# Fitting a nanobody to an acidic strand

A tyrosine sits in the middle of a beta strand on our target, an LSM domain-containing protein, with an acidic residue on either side. The binder is a 123-residue nanobody that lies along this strand.

Target sequence: MKLWEYVGKKIKVTCIEGETIQGKCNGYTQELDNEPEIASITIDAGDIDYEIYENEIAKIEIVE

Starting nanobody: EVQLVESGGRLVRTGGSLRLSCAASGFIDSIYYIGWFRQAPGKEREVVAAISMRIHLKWHADFVKGRFTISRDNAKNTVYLQMNSLKPEDTAVYYCAASLILNPHEEGEFAYWGQGTQVTVSS

Backbone model:
Amino acid sequence: MKLWEYVGKKIKVTCIEGETIQGKCNGYTQELDNEPEIASITIDAGDIDYEIYENEIAKIEIVE
Amino acid sequence: EVQLVESGGRLVRTGGSLRLSCAASGFIDSIYYIGWFRQAPGKEREVVAAISMRIHLKWHADFVKGRFTISRDNAKNTVYLQMNSLKPEDTAVYYCAASLILNPHEEGEFAYWGQGTQVTVSS
């Protein structure tokens, strides 16, 4: 999944557990900068800033 | 029948750093999330950050973005709050809390609570 391409876009993420997160993707972290070494994105949902790793993502949809 | 014990709260200077720990014990297999809340004198308790105990998902309240980082060590059933660049307005009792539901954000969604640890940030 090319996670870096979502930076700057409003997205809806469906997690493998079934949770959904919606907001503006405002950051990408490559796998070598993470522990475990898995890429992640940050999502600005207003008052809350989420971080989720690629392996926990079932689906991403652009919502704009 | 989940017990949560916070530790690490103390007096620190403005600009300082502090790490809080929340050790979970008892019937912990039912916990989905552990979060940190804080309550300053005369204010309502507010969420600071939360982390899933099952997947790699966490969040922080916007007012601590870039300064506080929640993390976990599942081998020790412990959650941490790393607090950097502390300000006097961060002075509060900090509570850890556990939730049995997915994606909790509000106090009422957390079923188990620790007794709190005092953080005081001096000028």

Structures and outcomes here are computed: a modelled interface, rather than a laboratory measurement, decides how each candidate fares. Numbering runs sequentially along each chain, without an antibody scheme.

The nanobody's second binding loop, CDR2, and the adjoining framework pair backbone to backbone with the target: binder H56, K58, H60 and D62 meet target Y53, E51, D49 and D47, respectively. The central tyrosine, target Y50, touches binder L57, W59 and H105, while CDR1 and CDR3 reach target E19. Every substitution is made in the nanobody, on the best design so far, called the current lead.

## 1. What does N103->Q/G108->S/E109->D do?

This candidate is predicted to bind more weakly than the start. Of these CDR3 residues, only N103 has a steady contact, a backbone hydrogen bond to target E19. The variant cannot be placed confidently, so whether the longer glutamine disturbs that bond is unknown.

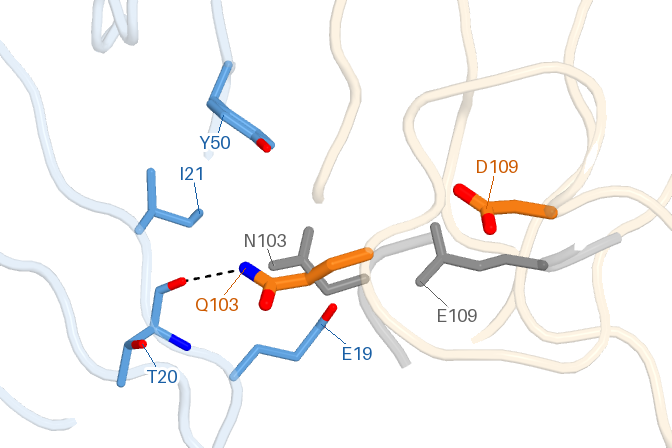
N103->Q/E109->D near target E19, T20, I21 and Y50, with old side chains gray, new ones orange and target residues blue. In every panel, a dashed line is a polar contact in that particular model; a bond that most other predictions lack is treated as absent in the text.

## 2. How does Y32->R/I55->L/H56->Y/L57->I fare?

Predicted binding weakens. In CDR2, I55 rests against target E17 and E56, H56 hydrogen-bonds to target Y53 and E56, and L57 meets target I21, Y50 and I52. Y32 in CDR1 has no steady partner. No reliable pose emerges, perhaps because a larger ring and altered branching fit this surface poorly.

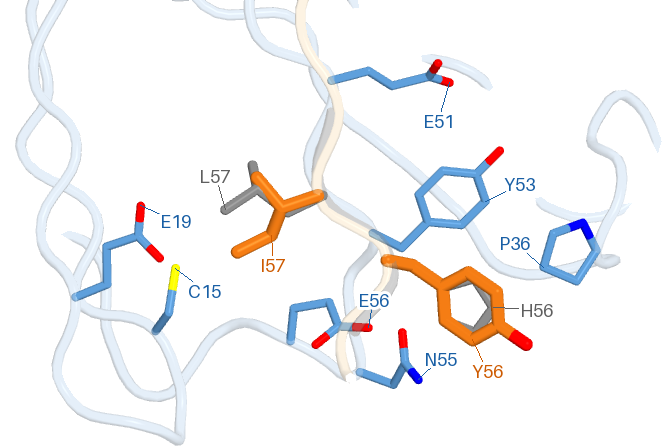
H56->Y/L57->I with target residues including P36, Y53 and E56.

## 3. What comes of H56->F/L102->I/N103->R?

The nanobody is expected to bind more weakly, and its placement is uncertain. Phenylalanine lacks the ring nitrogens that let binder H56 hydrogen-bond to target E56. That could matter, but so could changing L102 and N103, both CDR3 partners of target E19.

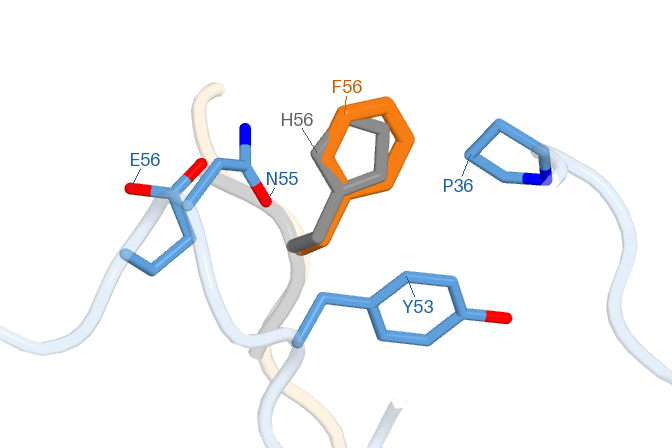
H56->F beside target P36, Y53, N55 and E56.

## 4. What happens with Y33->P/W59->F/N103->Y?

Weaker binding is predicted. Proline removes the CDR1 hydroxyl that bonds to target E19, and tyrosine adds bulk at binder position 103, by the same glutamate. Phenylalanine offers less surface than binder W59 lays against target I48 and Y50. Without a trustworthy pose, these remain possible causes.

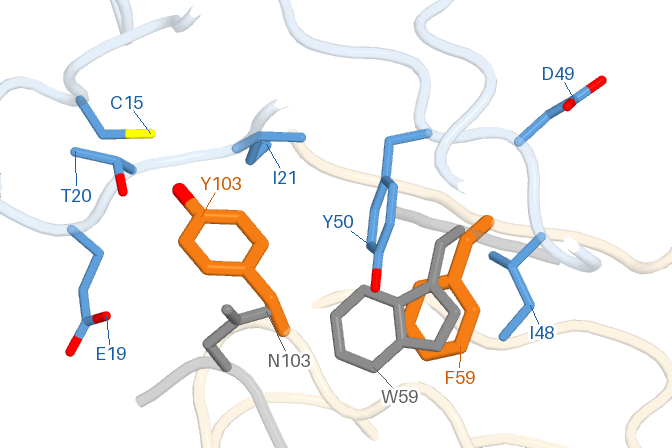
N103->Y/W59->F with target residues including E19, I48 and Y50.

## 5. How does L57->W/W59->M/H105->F compare?

It too is predicted to bind more weakly, so the start remains the current lead. All three original residues touch target Y50. The new arrangement is unresolved, but tryptophan may crowd the leucine's space, methionine gives up a broad ring, and phenylalanine cannot make the histidine's hydrogen bond.

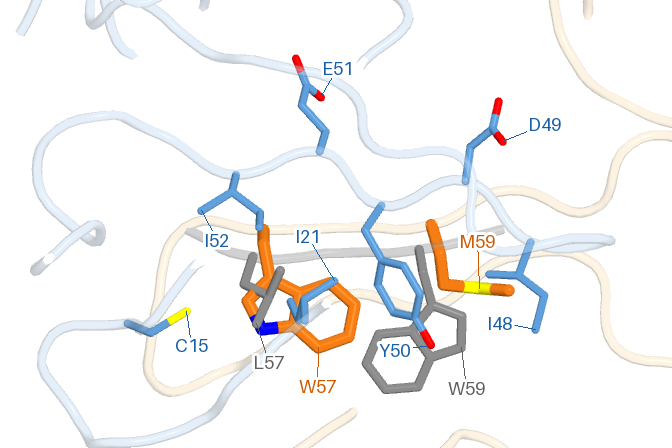
L57->W/W59->M near target I21, I48, Y50 and I52.

## 6. What does K58->R change?

This candidate is predicted to bind more tightly and becomes the current lead. Like lysine, the CDR2 arginine lies against target E51, forms a salt bridge with it and pairs with its backbone. The unchanged contacts do not explain the gain, though arginine's flat, broadly charged tip may suit the carboxylate better.

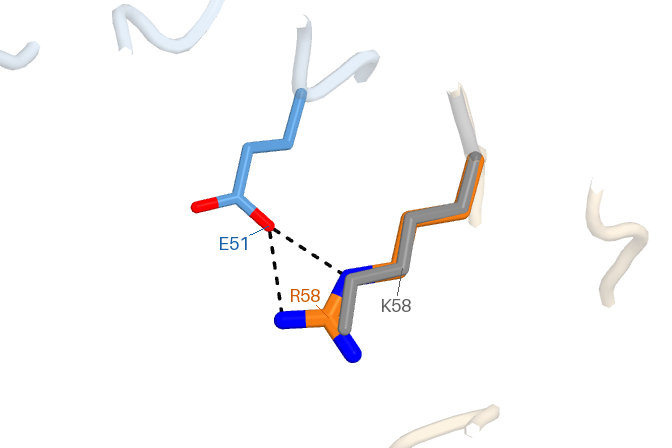
K58->R beside target E51.

## 7. What follows from L57->I/R58->K/N103->Q/G108->S?

Predicted binding is far weaker than the current lead's. Besides undoing the arginine, this candidate alters L57, which nestles against target I21 and I52, and N103, which now hydrogen-bonds to target Y50. Isoleucine branches closer to the backbone than leucine and may fit less well, but no dependable pose confirms this.

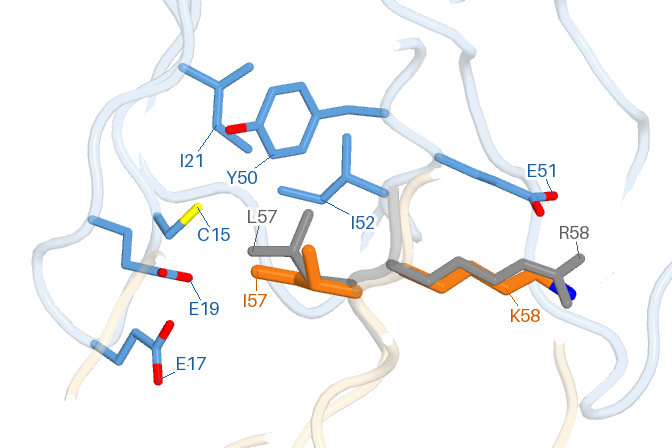
L57->I/R58->K near target I21, Y50, E51 and I52.

## 8. How does R58->K/L102->P/H105->N/G108->S turn out?

It is expected to bind much more weakly, with no settled placement. In the current lead, L102 touches target E17 and E19, while H105 leans on target I48 and hydrogen-bonds to target Y50. A rigid proline and a smaller asparagine could disrupt this part of CDR3, compounding the loss of arginine.

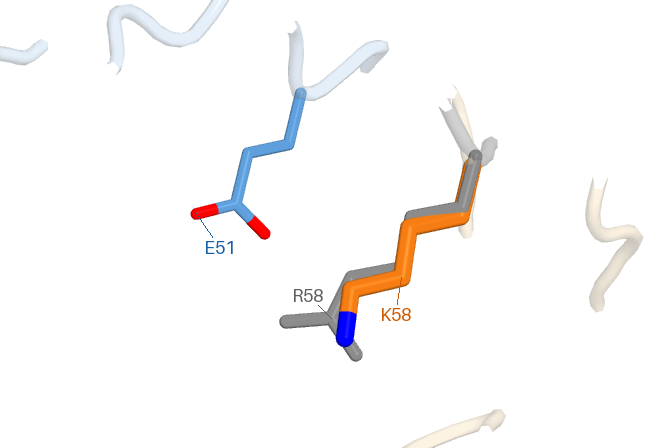
The R58->K substitution next to target E51.

## 9. What about R58->K/N103->Q/G108->E/E109->D?

Modelled binding falls sharply, and the pose is uncertain. The substitutions alter binder R58 and N103, partners of target E51 and Y50. Binder positions 108 and 109 have no steady contact beforehand, though extra negative charge may be unwelcome near such an acidic target.

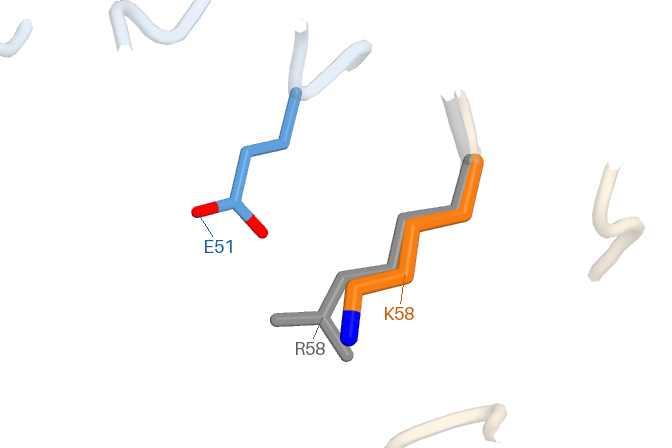
R58->K shown with target E51.

## 10. What is the effect of Y32->R/H56->R/H105->M/G108->S?

Tighter binding is predicted, and all four substitutions carry forward. Binder R32 grazes target E17, where tyrosine had no steady contact. R56 preserves the histidine's backbone bonds and its packing against target P36, Y53 and E56. M105 stays against target I48 but loses the hydrogen bond to target Y50, and S108 finds no lasting partner. Added positive charge may help, although no single substitution can take the credit.

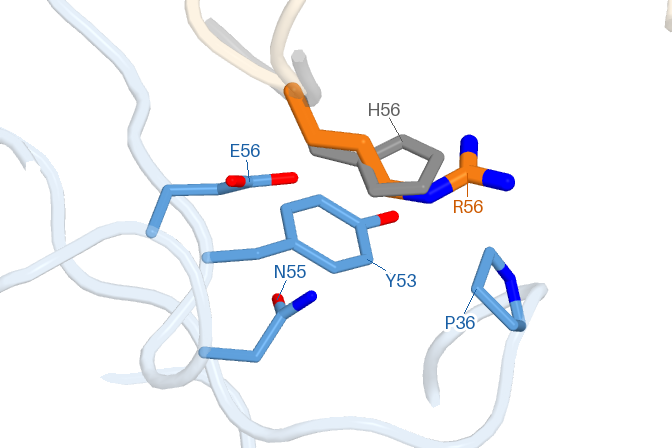
H56->R among target P36, Y53, N55 and E56.

## 11. Does R32->K make a difference?

Yes, it is predicted to bind more weakly, so R32 stays. The arginine's light touch on target E17 disappears with lysine. Both are positive, which suggests that reach or shape matters at this CDR1 position.

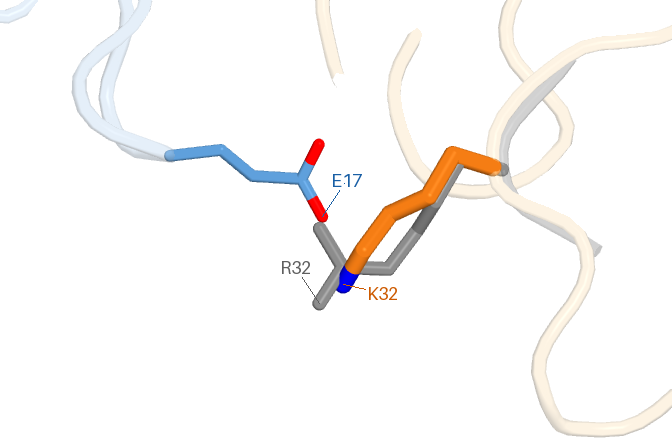
R32->K near target E17.

## 12. What does R58->K do on its own?

The prediction is weaker binding than the current lead's. Lysine retains the backbone bond, packing and salt bridge with target E51, so the contacts offer no explanation. The preference for arginine nevertheless agrees with candidate 6.

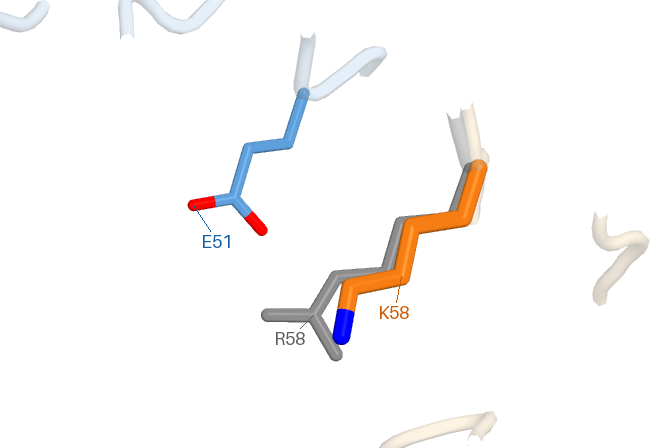
R58->K opposite target E51.

## 13. How does R56->H/P104->G/E106->R fare?

This candidate is predicted to bind far more tightly and takes over as the current lead. Binder H56 keeps the arginine's contacts and adds a hydrogen bond to target E56. CDR3 positions 104 and 106 have no steady target contact before or after.

Packing shifts elsewhere: binder Y33 and I55 gain contact with target E19, and L102 with target G18. Binder R54, I55 and M105 lose their respective contacts with target E17, I16 and I48. Glycine may let CDR3 resettle, and swapping glutamate for arginine may favor the acidic surface, but the three effects cannot be separated.

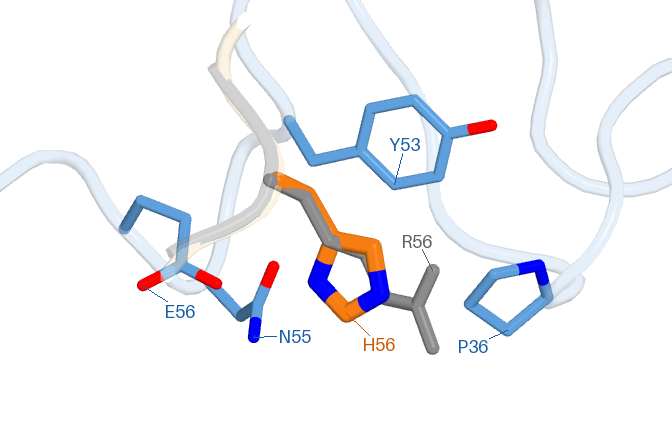
R56->H with target P36, Y53, N55 and E56.

## 14. What comes of L57->I/L102->P/M105->H?

Much weaker binding is expected. All three replaced residues touch target E19 in the current lead, with L57 also meeting target I21 and I52, and L102 meeting target G18. The variant has no reliable pose, possibly because so much packing around one glutamate changes together.

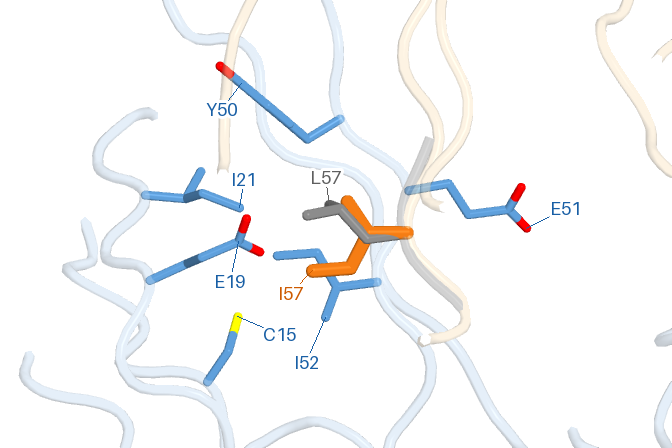
L57->I amid target residues including E19, I21 and I52.

## 15. What happens with Y33->F/H56->P/L57->F/W59->I?

Predicted affinity drops steeply, and the complex cannot be modelled confidently. Binder position 33 loses the hydroxyl that bonds to target E19. Proline at 56 has no backbone NH and could upset pairing with target Y53. The other substitutions reshape the side chains covering target I21, I52, I48 and Y50.

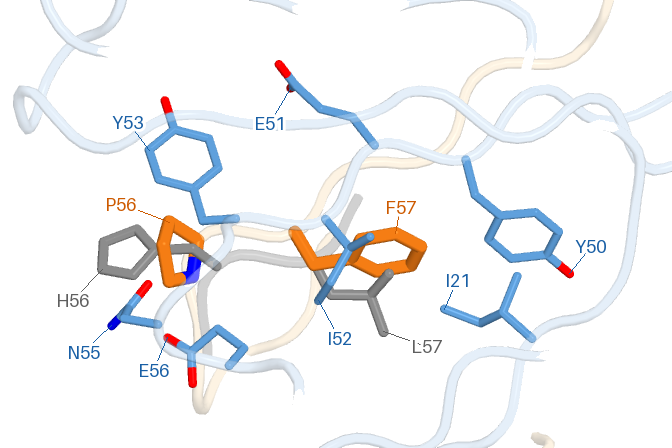
H56->P/L57->F, laid onto the earlier design's pose, near target I21, I52, Y53 and E56.

## 16. How does R58->K behave in this background?

The lysine version is predicted to bind more weakly. It keeps the backbone bond and salt bridge with target E51 and even adds packing there. However, binder D62 now sits close to target D49, and repulsion between these acids may contribute. Arginine stays.

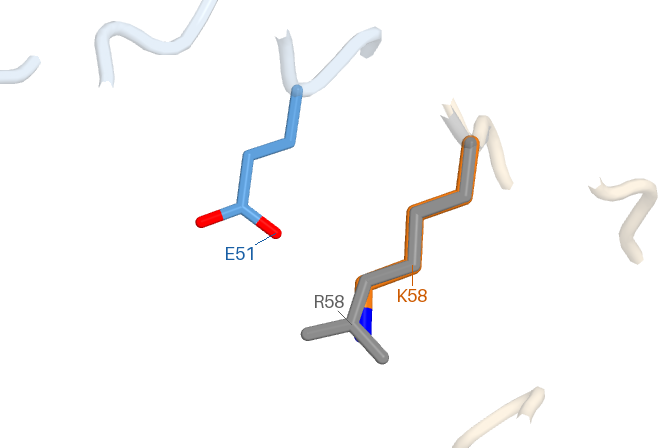
R58->K alongside target E51.

## 17. What does Y33->P/L57->I/R58->Y/N103->D do?

Computed binding is far weaker, with no clear pose. Tyrosine cannot replace the salt bridge from binder R58 to target E51. N103 now hydrogen-bonds to the backbone of target G18 and T20 and rests on target E19, so aspartate would put like charges together. Binder Y33 and L57 also touch that glutamate, leaving several possible causes.

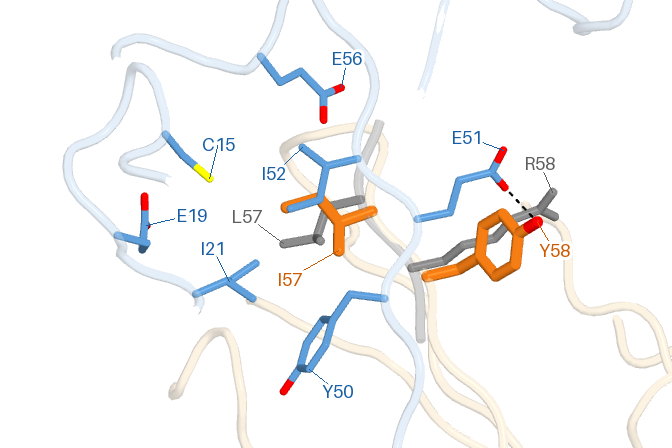
L57->I/R58->Y near target E19, I21, E51 and I52.

## 18. How does Y33->R/H56->N/L102->K/N103->R compare?

It is predicted to bind much more weakly. Three positive side chains replace residues fitted around target E19, while asparagine removes the ring lying against target P36 and Y53. The new contacts are uncertain, but the result suggests that opposite charge cannot stand in for fit.

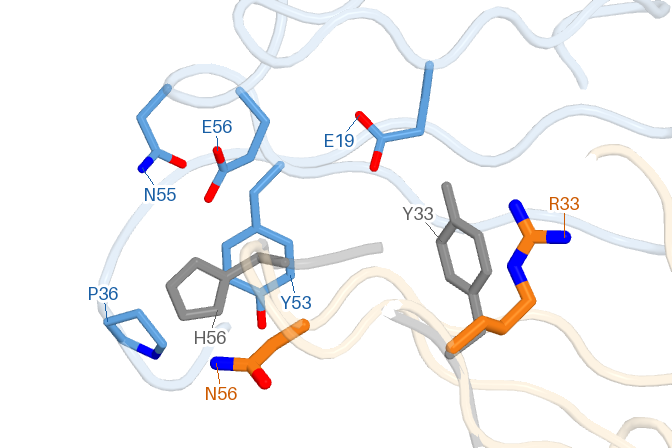
H56->N/Y33->R, laid onto the earlier design's pose, with target E19, P36, Y53 and E56.

## 19. What follows from Y33->V/R58->S/L102->Q/N103->D?

A large loss of binding is predicted, without a dependable placement. Serine cannot form the salt bridge to target E51. Around target E19, valine removes a hydrogen-bonding ring, glutamine replaces a nonpolar contact and aspartate adds negative charge. Any of these could contribute.

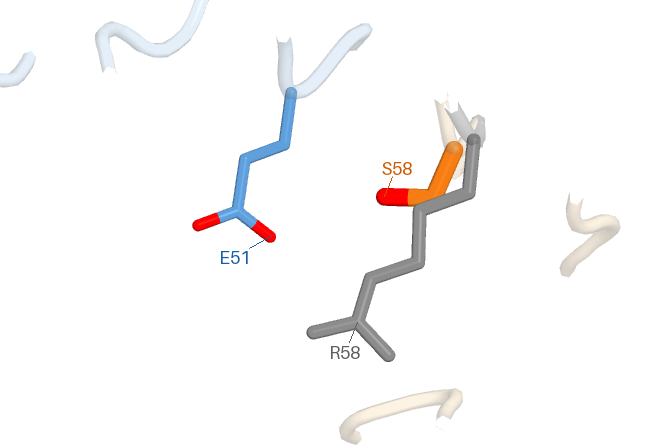
R58->S beside target E51.

## What does this target want from a binder?

The best design is candidate 13, which has a confidently modelled interface and is predicted to bind far more tightly than the start. It carries Y32->R/K58->R/P104->G/H105->M/E106->R/G108->S.

Final nanobody: EVQLVESGGRLVRTGGSLRLSCAASGFIDSIRYIGWFRQAPGKEREVVAAISMRIHLRWHADFVKGRFTISRDNAKNTVYLQMNSLKPEDTAVYYCAASLILNGMRESEFAYWGQGTQVTVSS

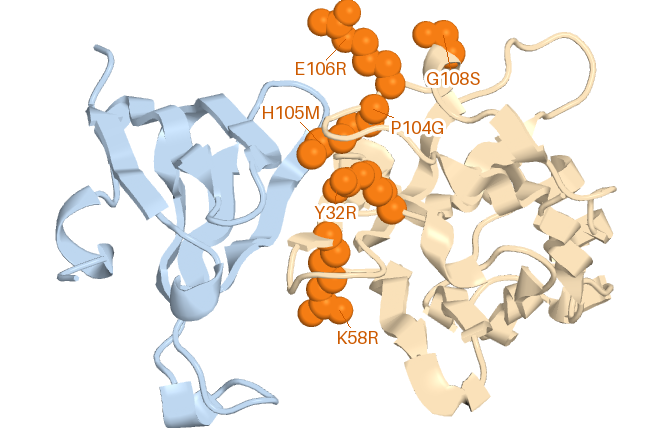
The whole final complex, with the target pale blue, the binder pale orange and side chains that differ from the start as orange spheres.

The predictions favor a binder that pairs its backbone with the target through positions 56, 58, 60 and 62. Along that stretch, they favor histidine at 56 to hydrogen-bond with target E56, leucine at 57 against target I21 and I52, and tryptophan at 59 over target I48 and Y50. Binder K65 adds a salt bridge to target D49. A second patch surrounds target E19, with packing from binder I55, L102 and M105 and hydrogen-bonding side chains at Y33 and N103.

The clearest preferences are for arginine over lysine at binder positions 58 and 32, facing target E51 and E17, because single substitutions isolate them. The rest are inferred from contacts and grouped changes.

With that caveat, the predictions argue against proline at binder positions 33, 56 or 102, isoleucine or an aromatic ring at 57, and replacing N103. They favor added positive charge at the margins of the interface, provided the closely fitted residues at its center are preserved.